Engineer: The target is a winged helix-turn-helix transcriptional regulator from a Methanomicrobia archaeon.

Target sequence: MKLSPRESELLEDANIFEHPVRCQIVELLAEQPMHINALSRALGEERGLVGYHLSTLQEHGFVTSKYKIFFLLEQRGIALRLYTVTDKVAAAKAKSG

Starting minibinder: SAERDAYLKRVLDQYDDLNVEVVELFQAINRLEDPEERRRERRRASREAVARYERLLAENPEAFEAKPDLAAEARGNIEMFKRVL

Predicted starting complex, target first:
């Protein structure tokens, strides 16, 4: 008894969305890109836990990240990793309705 | 190797976390209304940031040797904060 690649992906996607913290992360990121501390504060969860779930979401293609420069003191900025949702989130939500 | 990749990822995550902490700290300091308190806090935070970046580099020489662009970025951050002091 062998699942097709599509059937296996759909089952994995359902498992990903079963975790309430991962759902909350996706809902927050659907509104705007955020760095990990902003997510931690919005969720009331420790950074380590949020980082674990972000890695899972990223591994399964629901979330991606990019660096954005923040200027503090002078012309040089510091690069922060911002997370955002991918189109896979919109497709998954439409099917779950 | 998987062990080396895990080590490099851990150091990259530590560096990213340090950058976030530093940016948030300075954003909070920059919102202080009292110019004297703001200057004092900037100097204190700059000393702390320099120490933290230098420790990260010193504790992970193999990682930053493997990622010279990251090492250059960290040293540029150190140089920026030293100018406040």
């Amino acid at each position: 008894m062998k699942l097709s690649p599509r059937e296996s992906e759909l089952l994995e996607d359902a498992n990903i969305f079963e975790h309430p913290v991962r759902c909350q992360i996706v809902e927050l990121l659907a509104e705007q890109p955020m760095h990990i501390n902003a997510l931690s504060r919005a969720l009331g969860e420790e950074r380590g836990l949020v980082g674990y779930h972000l890695s899972t979401l990223q591994e399964h293609g629901f979330v991606t990240s990019k660096y954005k420069i923040f200027f503090l003191l002078e012309q040089r900025g510091i690069a922060l990793r911002l997370y955002t949702v991918t189109d896979k989130v919109a497709a998954a939500k439409a099917k779950s309705g | 190797s998987a062990e080396r990749d895990a080590y490099l990822k851990r150091v990259l995550d530590q560096y990213d976390d340090l950058n976030v902490e530093v940016v948030e700290l300075f954003q909070a300091i920059n919102r202080l209304e009292d110019p004297e308190e703001r200057r004092r806090e900037r100097r204190r935070a700059s000393r702390e940031a320099v120490a933290r970046y230098e420790r990260l580099l010193a504790e992970n020489p193999e990682a930053f040797e493997a990622k010279p662009d990251l090492a250059a970025e960290a040293r540029g951050n150190i140089e920026m904060f030293k100018r406040v002091l």

Analyst: Every structure and outcome here is a computed prediction, not a laboratory measurement.

Engineer: The first trial is p.Tyr53Ile in the binder's helix 2, where the tyrosine grazes target Ile78. How does it stack up against the starting design?

Analyst: Roughly level in predicted binding, so the start remains our template, the design we build on. Ile53 makes no lasting contact, and binder Asn19 loses its hydrogen bond to the target's Ala79 backbone. The tyrosine seems to contribute little.

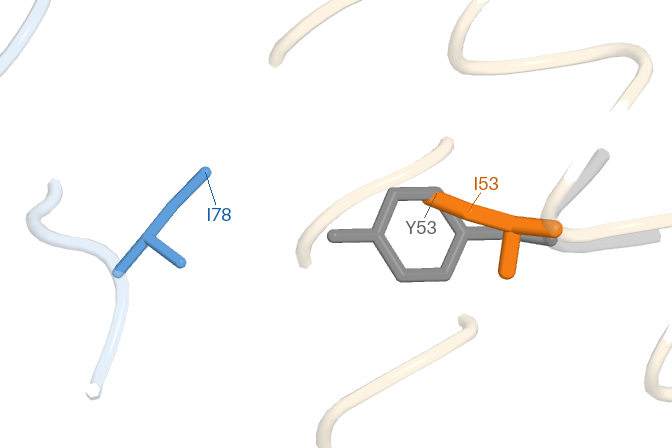
The p.Tyr53Ile change beside target Ile78, with the old side chain gray, the new one orange and target residues blue. Dashes in these pictures mark polar contacts in a single prediction; only those that persist from model to model count as bonds in the text.

Engineer: Binder Asp17, in helix 1, lightly touches target Ile36 and Arg47. Would p.Asp17Gly bind any differently?

Analyst: Yes, more strongly in the prediction, and it becomes the template. The Gly17 backbone hydrogen-bonds to target Asn37, while binder Lys9 and Asp13 settle against target Gly51 and Ile36. Removing the side chain may let the helix sit closer, though other hydrogen bonds to target Tyr67 and Asn37 are lost.

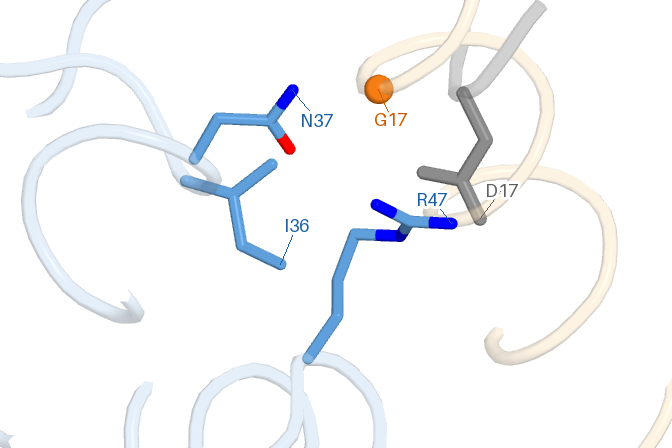
The p.Asp17Gly change with target Ile36, Asn37 and Arg47.

Engineer: In helix 4, binder Gly76 just reaches target Arg76. What does p.Gly76Gln do to the bound state?

Analyst: It is predicted to be destabilised, so glycine stays. Gln76 rests against that arginine and hydrogen-bonds to it, so the contacts don't explain the decline.

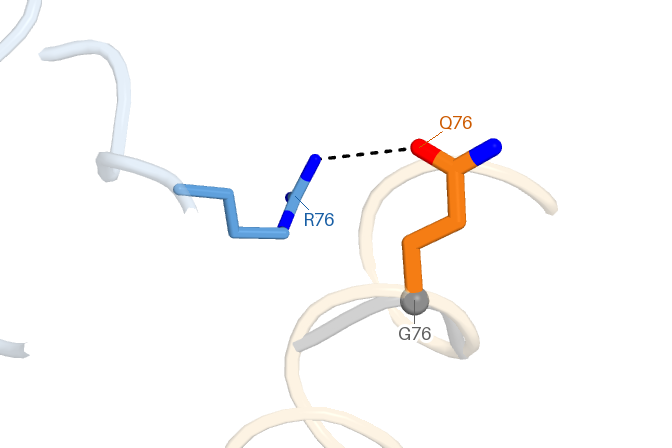
The p.Gly76Gln change beside target Arg76.

Engineer: Binder Leu12 brushes target Tyr67 and Arg81, and binder Glu24 forms a salt bridge with target Arg41. Do p.Leu12Lys and p.Glu24Ile, both in helix 1, make it stick better?

Analyst: No, predicted binding is far worse. Neither new residue holds a contact, and those gained with Gly17 disappear. Losing the bridge or putting lysine near target Arg81 could hurt, but the two effects can't be separated.

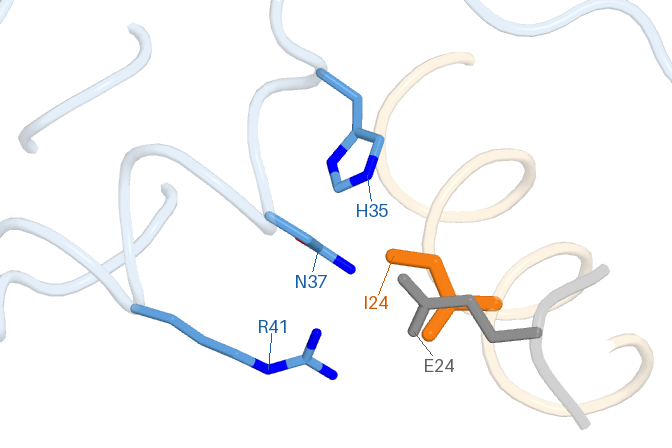
The p.Glu24Ile change with target His35, Asn37 and Arg41.

Engineer: Binder Asp13, in helix 1, lies against target Ile36. How does p.Asp13Ser compare with the template?

Analyst: Behind it in modelled binding. Ser13 only skims target Ile36, Arg47, Gly51 and Tyr52. Binder Lys9 gains a salt bridge to target Glu59, but binder Arg52 ends up near the likewise positive target Arg47. A negative charge probably suits this area better.

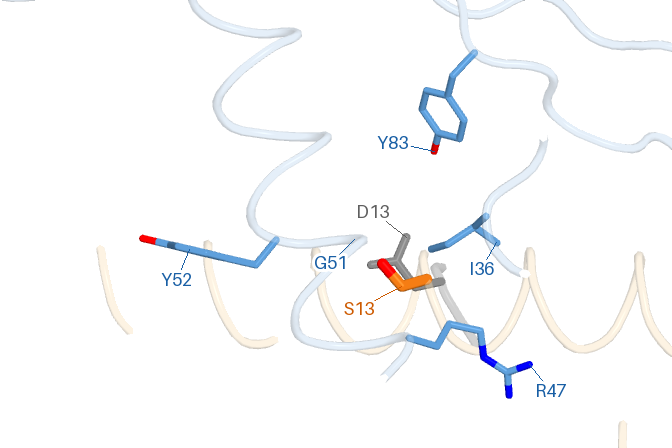
The p.Asp13Ser change among target Ile36, Arg47, Gly51, Tyr52 and Tyr83.

Engineer: Binder Arg83, in helix 4, has only marginal contact with target Gln75. Would p.Arg83Thr alter binding?

Analyst: Yes, it is expected to be much weaker. Thr83 grazes target Arg76, and binder residues 9, 13 and 17 lose their recently gained contacts. That suggests a shift of the whole binder, with no clear local cause.

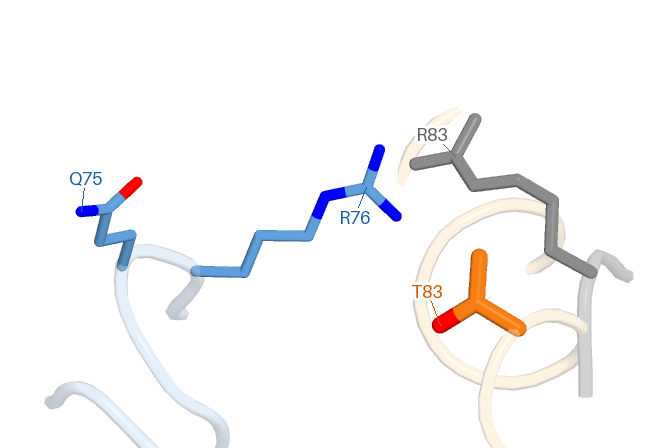
The p.Arg83Thr change with target Gln75 and Arg76.

Engineer: Binder Val20, in helix 1, sits against target His35, Asn37 and Leu80. How would you characterise the impact of p.Val20Glu?

Analyst: The modelled bound state is stabilised, and this becomes the template. Glu20 keeps those neighbours, hydrogen-bonds to target His35 and Asn37, and forms a salt bridge with target Arg47, as binder Asp13 now does too. Glutamate apparently preserves the packing while satisfying a polar, positive patch.

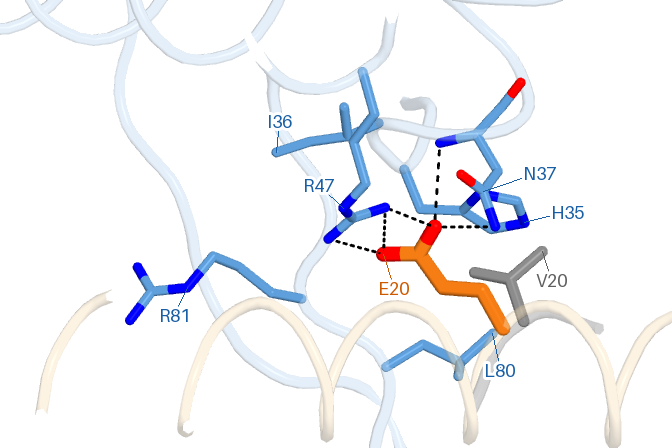
The p.Val20Glu change with target His35, Asn37, Arg47 and Leu80.

Engineer: Binder Gly17 now grazes target Asn37 and Arg47, while binder Glu24 bonds with target His35 and Arg41. Does p.Gly17Asp with p.Glu24Ala improve binding?

Analyst: No, predicted binding stays roughly where it was, and the template stands. Asp17 forms a salt bridge with target Arg47, while Ala24 has no stable partner. A gain and a loss may cancel, or both may matter little here.

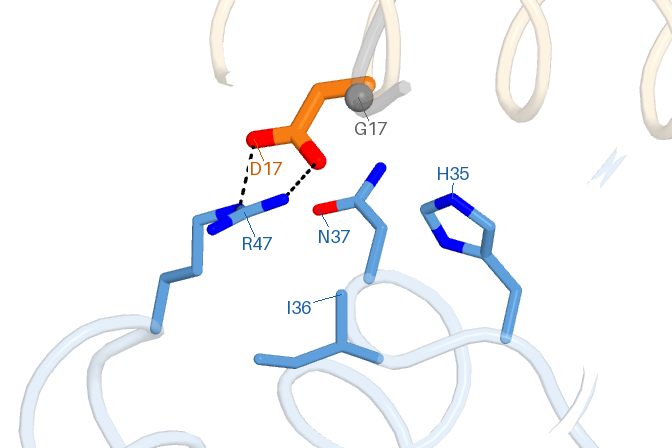
The p.Gly17Asp change with target His35, Ile36, Asn37 and Arg47.

Engineer: Binder Lys9, in helix 1, brushes target Ser55, and binder Glu24 has those same partners. Where does p.Lys9Glu with p.Glu24Val stand against the template?

Analyst: Roughly level in the prediction, so neither is kept. Glu9 finds no partner, and Val24 hardly reaches target Arg41. Binder Asp16 trades target Tyr67 and Arg81 for His35 and Arg47. The Glu24 salt bridge looks dispensable in this setting.

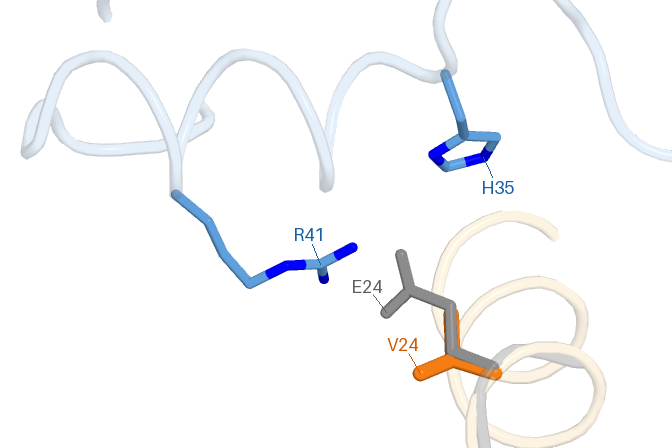
The p.Glu24Val change with target His35 and Arg41.

Engineer: Back to binder Tyr53, at the fringe of target Ile78. Would p.Tyr53Trp bind differently?

Analyst: No, essentially no differently as modelled, so tyrosine stays. The larger ring and binder Asn77 both pack against target Ile78. With isoleucine also neutral, position 53 appears tolerant of different hydrophobic shapes.

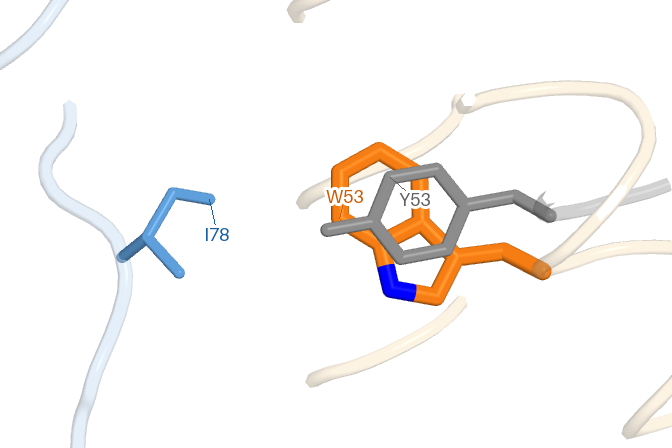
The p.Tyr53Trp change beside target Ile78.

Engineer: Binder Glu20 engages target His35, Asn37, Arg47 and Leu80. How does p.Glu20Lys affect the bound state?

Analyst: It is predicted to be severely destabilised. No reliable binding arrangement emerges, so there are no new contacts to describe. Reversing the charge probably turns attraction to target Arg47 into repulsion.

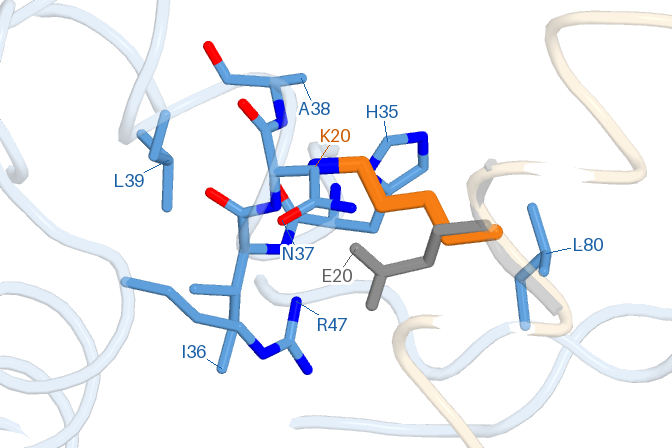
The p.Glu20Lys variant laid onto the earlier pose, with target His35, Asn37, Arg47 and Leu80.

Engineer: Binder Glu24 still bonds with target His35 and Arg41, while Leu85, at the binder's tail, has no lasting contact. Do p.Glu24Arg and p.Leu85Gln make it stick better?

Analyst: Yes, they improve predicted binding, and both enter the template. Gln85 stays free, and Arg24 lies against target Arg41 despite their like charges, which hardly explains a gain. The benefit may be indirect: binder Asp13 and Asp16 now pack against target Arg47, and Asp16 hydrogen-bonds to target His35.

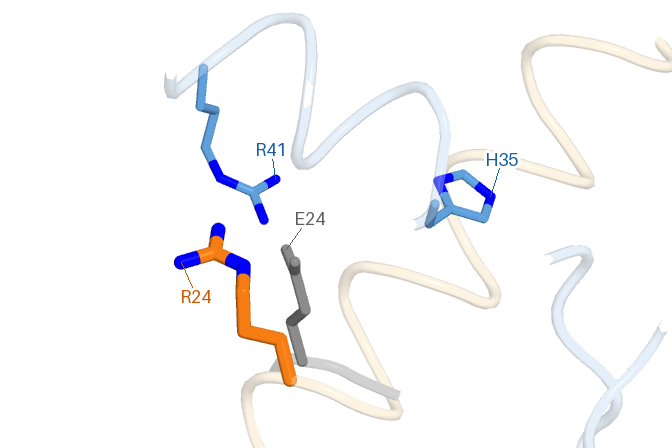
The p.Glu24Arg change with target His35 and Arg41.

Engineer: How does p.Gln85Leu, reverting that free tail residue, stack up?

Analyst: Roughly level in computed binding, so the template keeps Gln85. Leucine makes no lasting contact either. This separates the previous pair and points to Arg24 as the source of the gain.

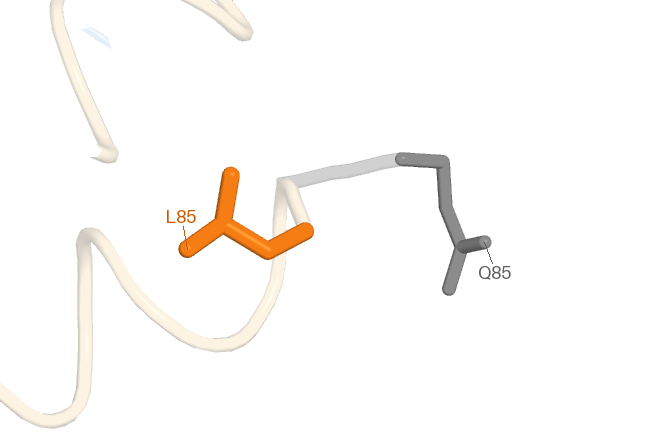
The p.Gln85Leu change, with the old binder laid onto the new pose and no target residue close enough to draw.

Engineer: Binder Val23, in helix 1, nestles among target Phe70, Leu72, Ile78 and Leu80. Would p.Val23Arg change binding?

Analyst: Yes, it is predicted to be far weaker, and the binder can't be placed with confidence. This hydrophobic cluster probably cannot accommodate a long, charged side chain.

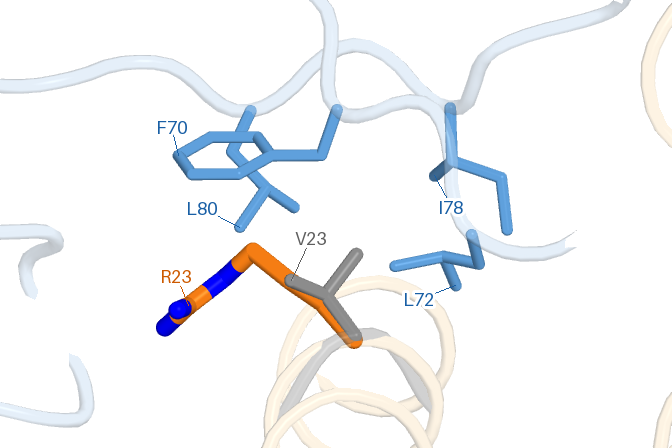
The p.Val23Arg variant laid onto the earlier pose, with target Phe70, Leu72, Ile78 and Leu80.

Engineer: Binder Asp13 lies against target Arg47 in a salt bridge. What is the impact of p.Asp13Asn?

Analyst: The modelled complex is destabilised. Asn13 only brushes that arginine, and binder Asp16 stops packing against it. Asparagine is similar in size but neutral, so, as with serine, the missing charge is the likely cause.

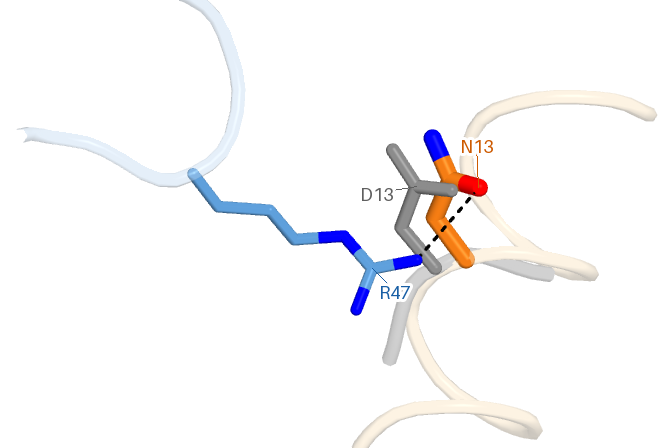
The p.Asp13Asn change beside target Arg47.

Engineer: Binder Glu20 now pairs with target Arg41 and still contacts target His35, Asn37 and Leu80. Does p.Glu20Gln help it stick?

Analyst: No, expected binding is much worse, with no trustworthy placement. Glutamine keeps the length, so this template seems to depend on the charge, even though neutral valine supported an interface in earlier designs.

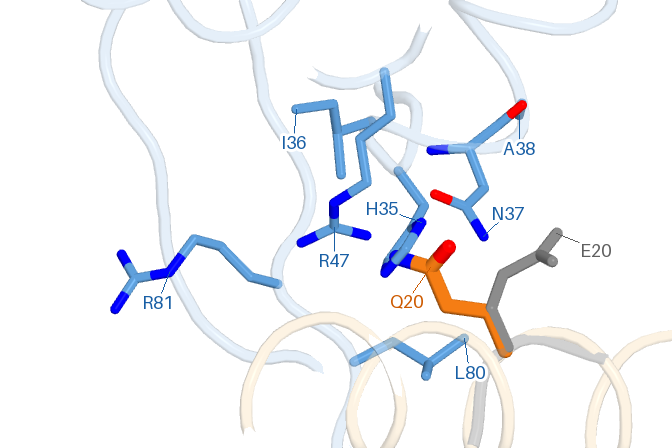
The p.Glu20Gln variant laid onto the earlier pose, with target His35, Asn37, Arg47 and Leu80.

Engineer: Binder Ser46, in helix 2, skims target Leu73. How does p.Ser46Asp fare against the template?

Analyst: It falls behind in predicted binding. Asp46 has no stable contact, and binder Asn30 loses its hydrogen bond to the target's Leu72 backbone. Some packing against target Arg47 and Ile78 also goes. An acid may be poorly suited beside this leucine-bearing loop.

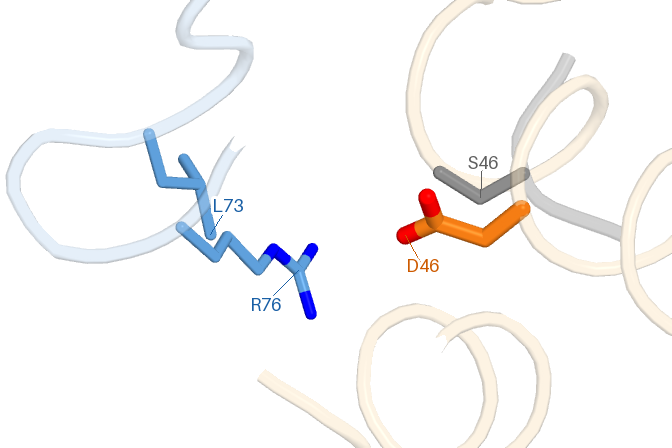
The p.Ser46Asp change with target Leu73 and Arg76.

Engineer: In helix 4, binder Ala72 grazes target Arg76, and binder Met80 rests on target Arg76 and Ile78. Would p.Ala72Gln with p.Met80Tyr bind differently?

Analyst: Yes, far more weakly in the prediction. Gln72 holds no contact. Tyr80 leaves target Ile78 and lies against target Leu73, Glu74 and Arg76, hydrogen-bonding to the Glu74 backbone. Binder Asn77 also loses target Ile78. Uncovering that residue may be costly, but neither change can be blamed alone.

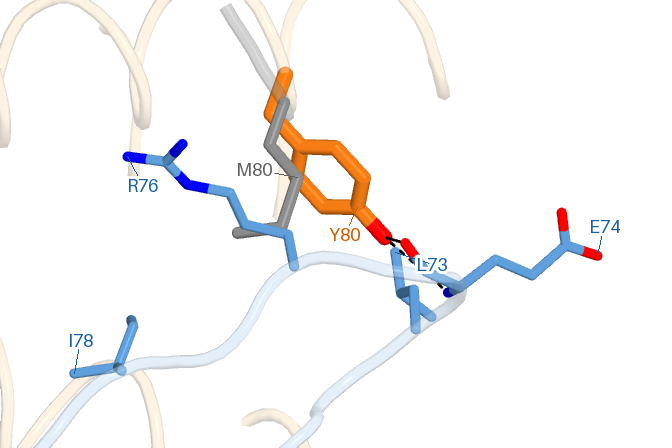
The p.Met80Tyr change with target Leu73, Glu74, Arg76 and Ile78.

Engineer: Binder Glu20 has its salt bridge to target Arg41, and binder Arg42, in helix 2, leans on target Leu73. What do p.Glu20Asp and p.Arg42Ala do to the bound state?

Analyst: It is predicted to be greatly destabilised, with no dependable arrangement. Aspartate may be too short to reach glutamate's partners, alanine may give up useful packing, or both.

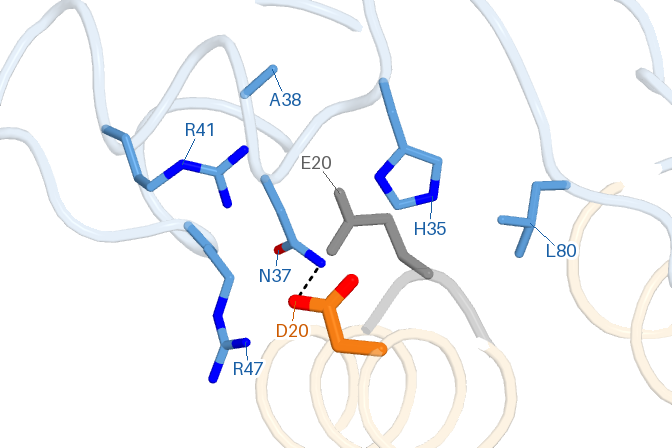
The p.Glu20Asp change with target His35, Asn37, Arg41, Arg47 and Leu80.

Engineer: Which design is best overall?

Analyst: The template carrying p.Asp17Gly, p.Val20Glu, p.Glu24Arg and p.Leu85Gln. Its predicted binding is far better than the start's, and its interface is confidently modelled.

Final sequence: SAERDAYLKRVLDQYDGLNEEVVRLFQAINRLEDPEERRRERRRASREAVARYERLLAENPEAFEAKPDLAAEARGNIEMFKRVQ

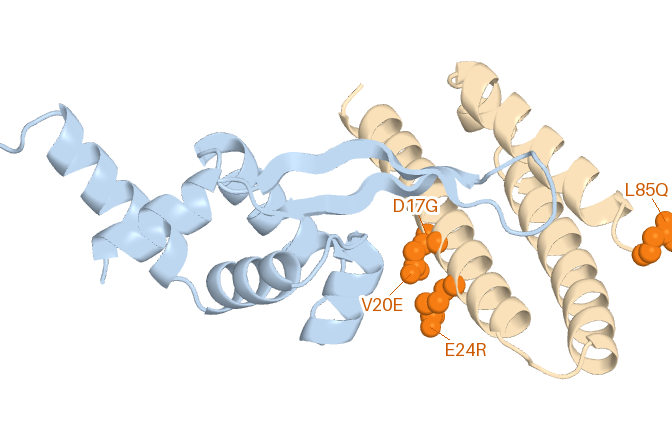
The final complex, with the target pale blue, the binder pale orange and side chains that differ from the start as orange spheres.

Engineer: What does this target want from a binder?

Analyst: The predictions favour acids along helix 1, facing target His35, Arg41 and Arg47. Glutamate at binder position 20 and aspartate at 13 have the clearest support, with Asp16 joining their contacts. Glycine is favoured at 17, at least in the early design, and arginine at 24, so simple charge matching doesn't settle every position.

They also favour hydrophobic cover for target Phe70, Leu72, Leu73, Ile78 and Leu80. The binder's compact Val23 sits centrally, supported by Phe26, Met80 and Phe81, though the phenylalanines are untested. Binder positions 53 and 85 look tolerant.

On the binder, the predictions argue against neutralising 13 or 20, putting a positive charge at 20 or 23, or placing an acid at 46. They also favour retaining Gly76 and Arg83: an added hydrogen bond need not help, and a residue with little direct contact can still matter.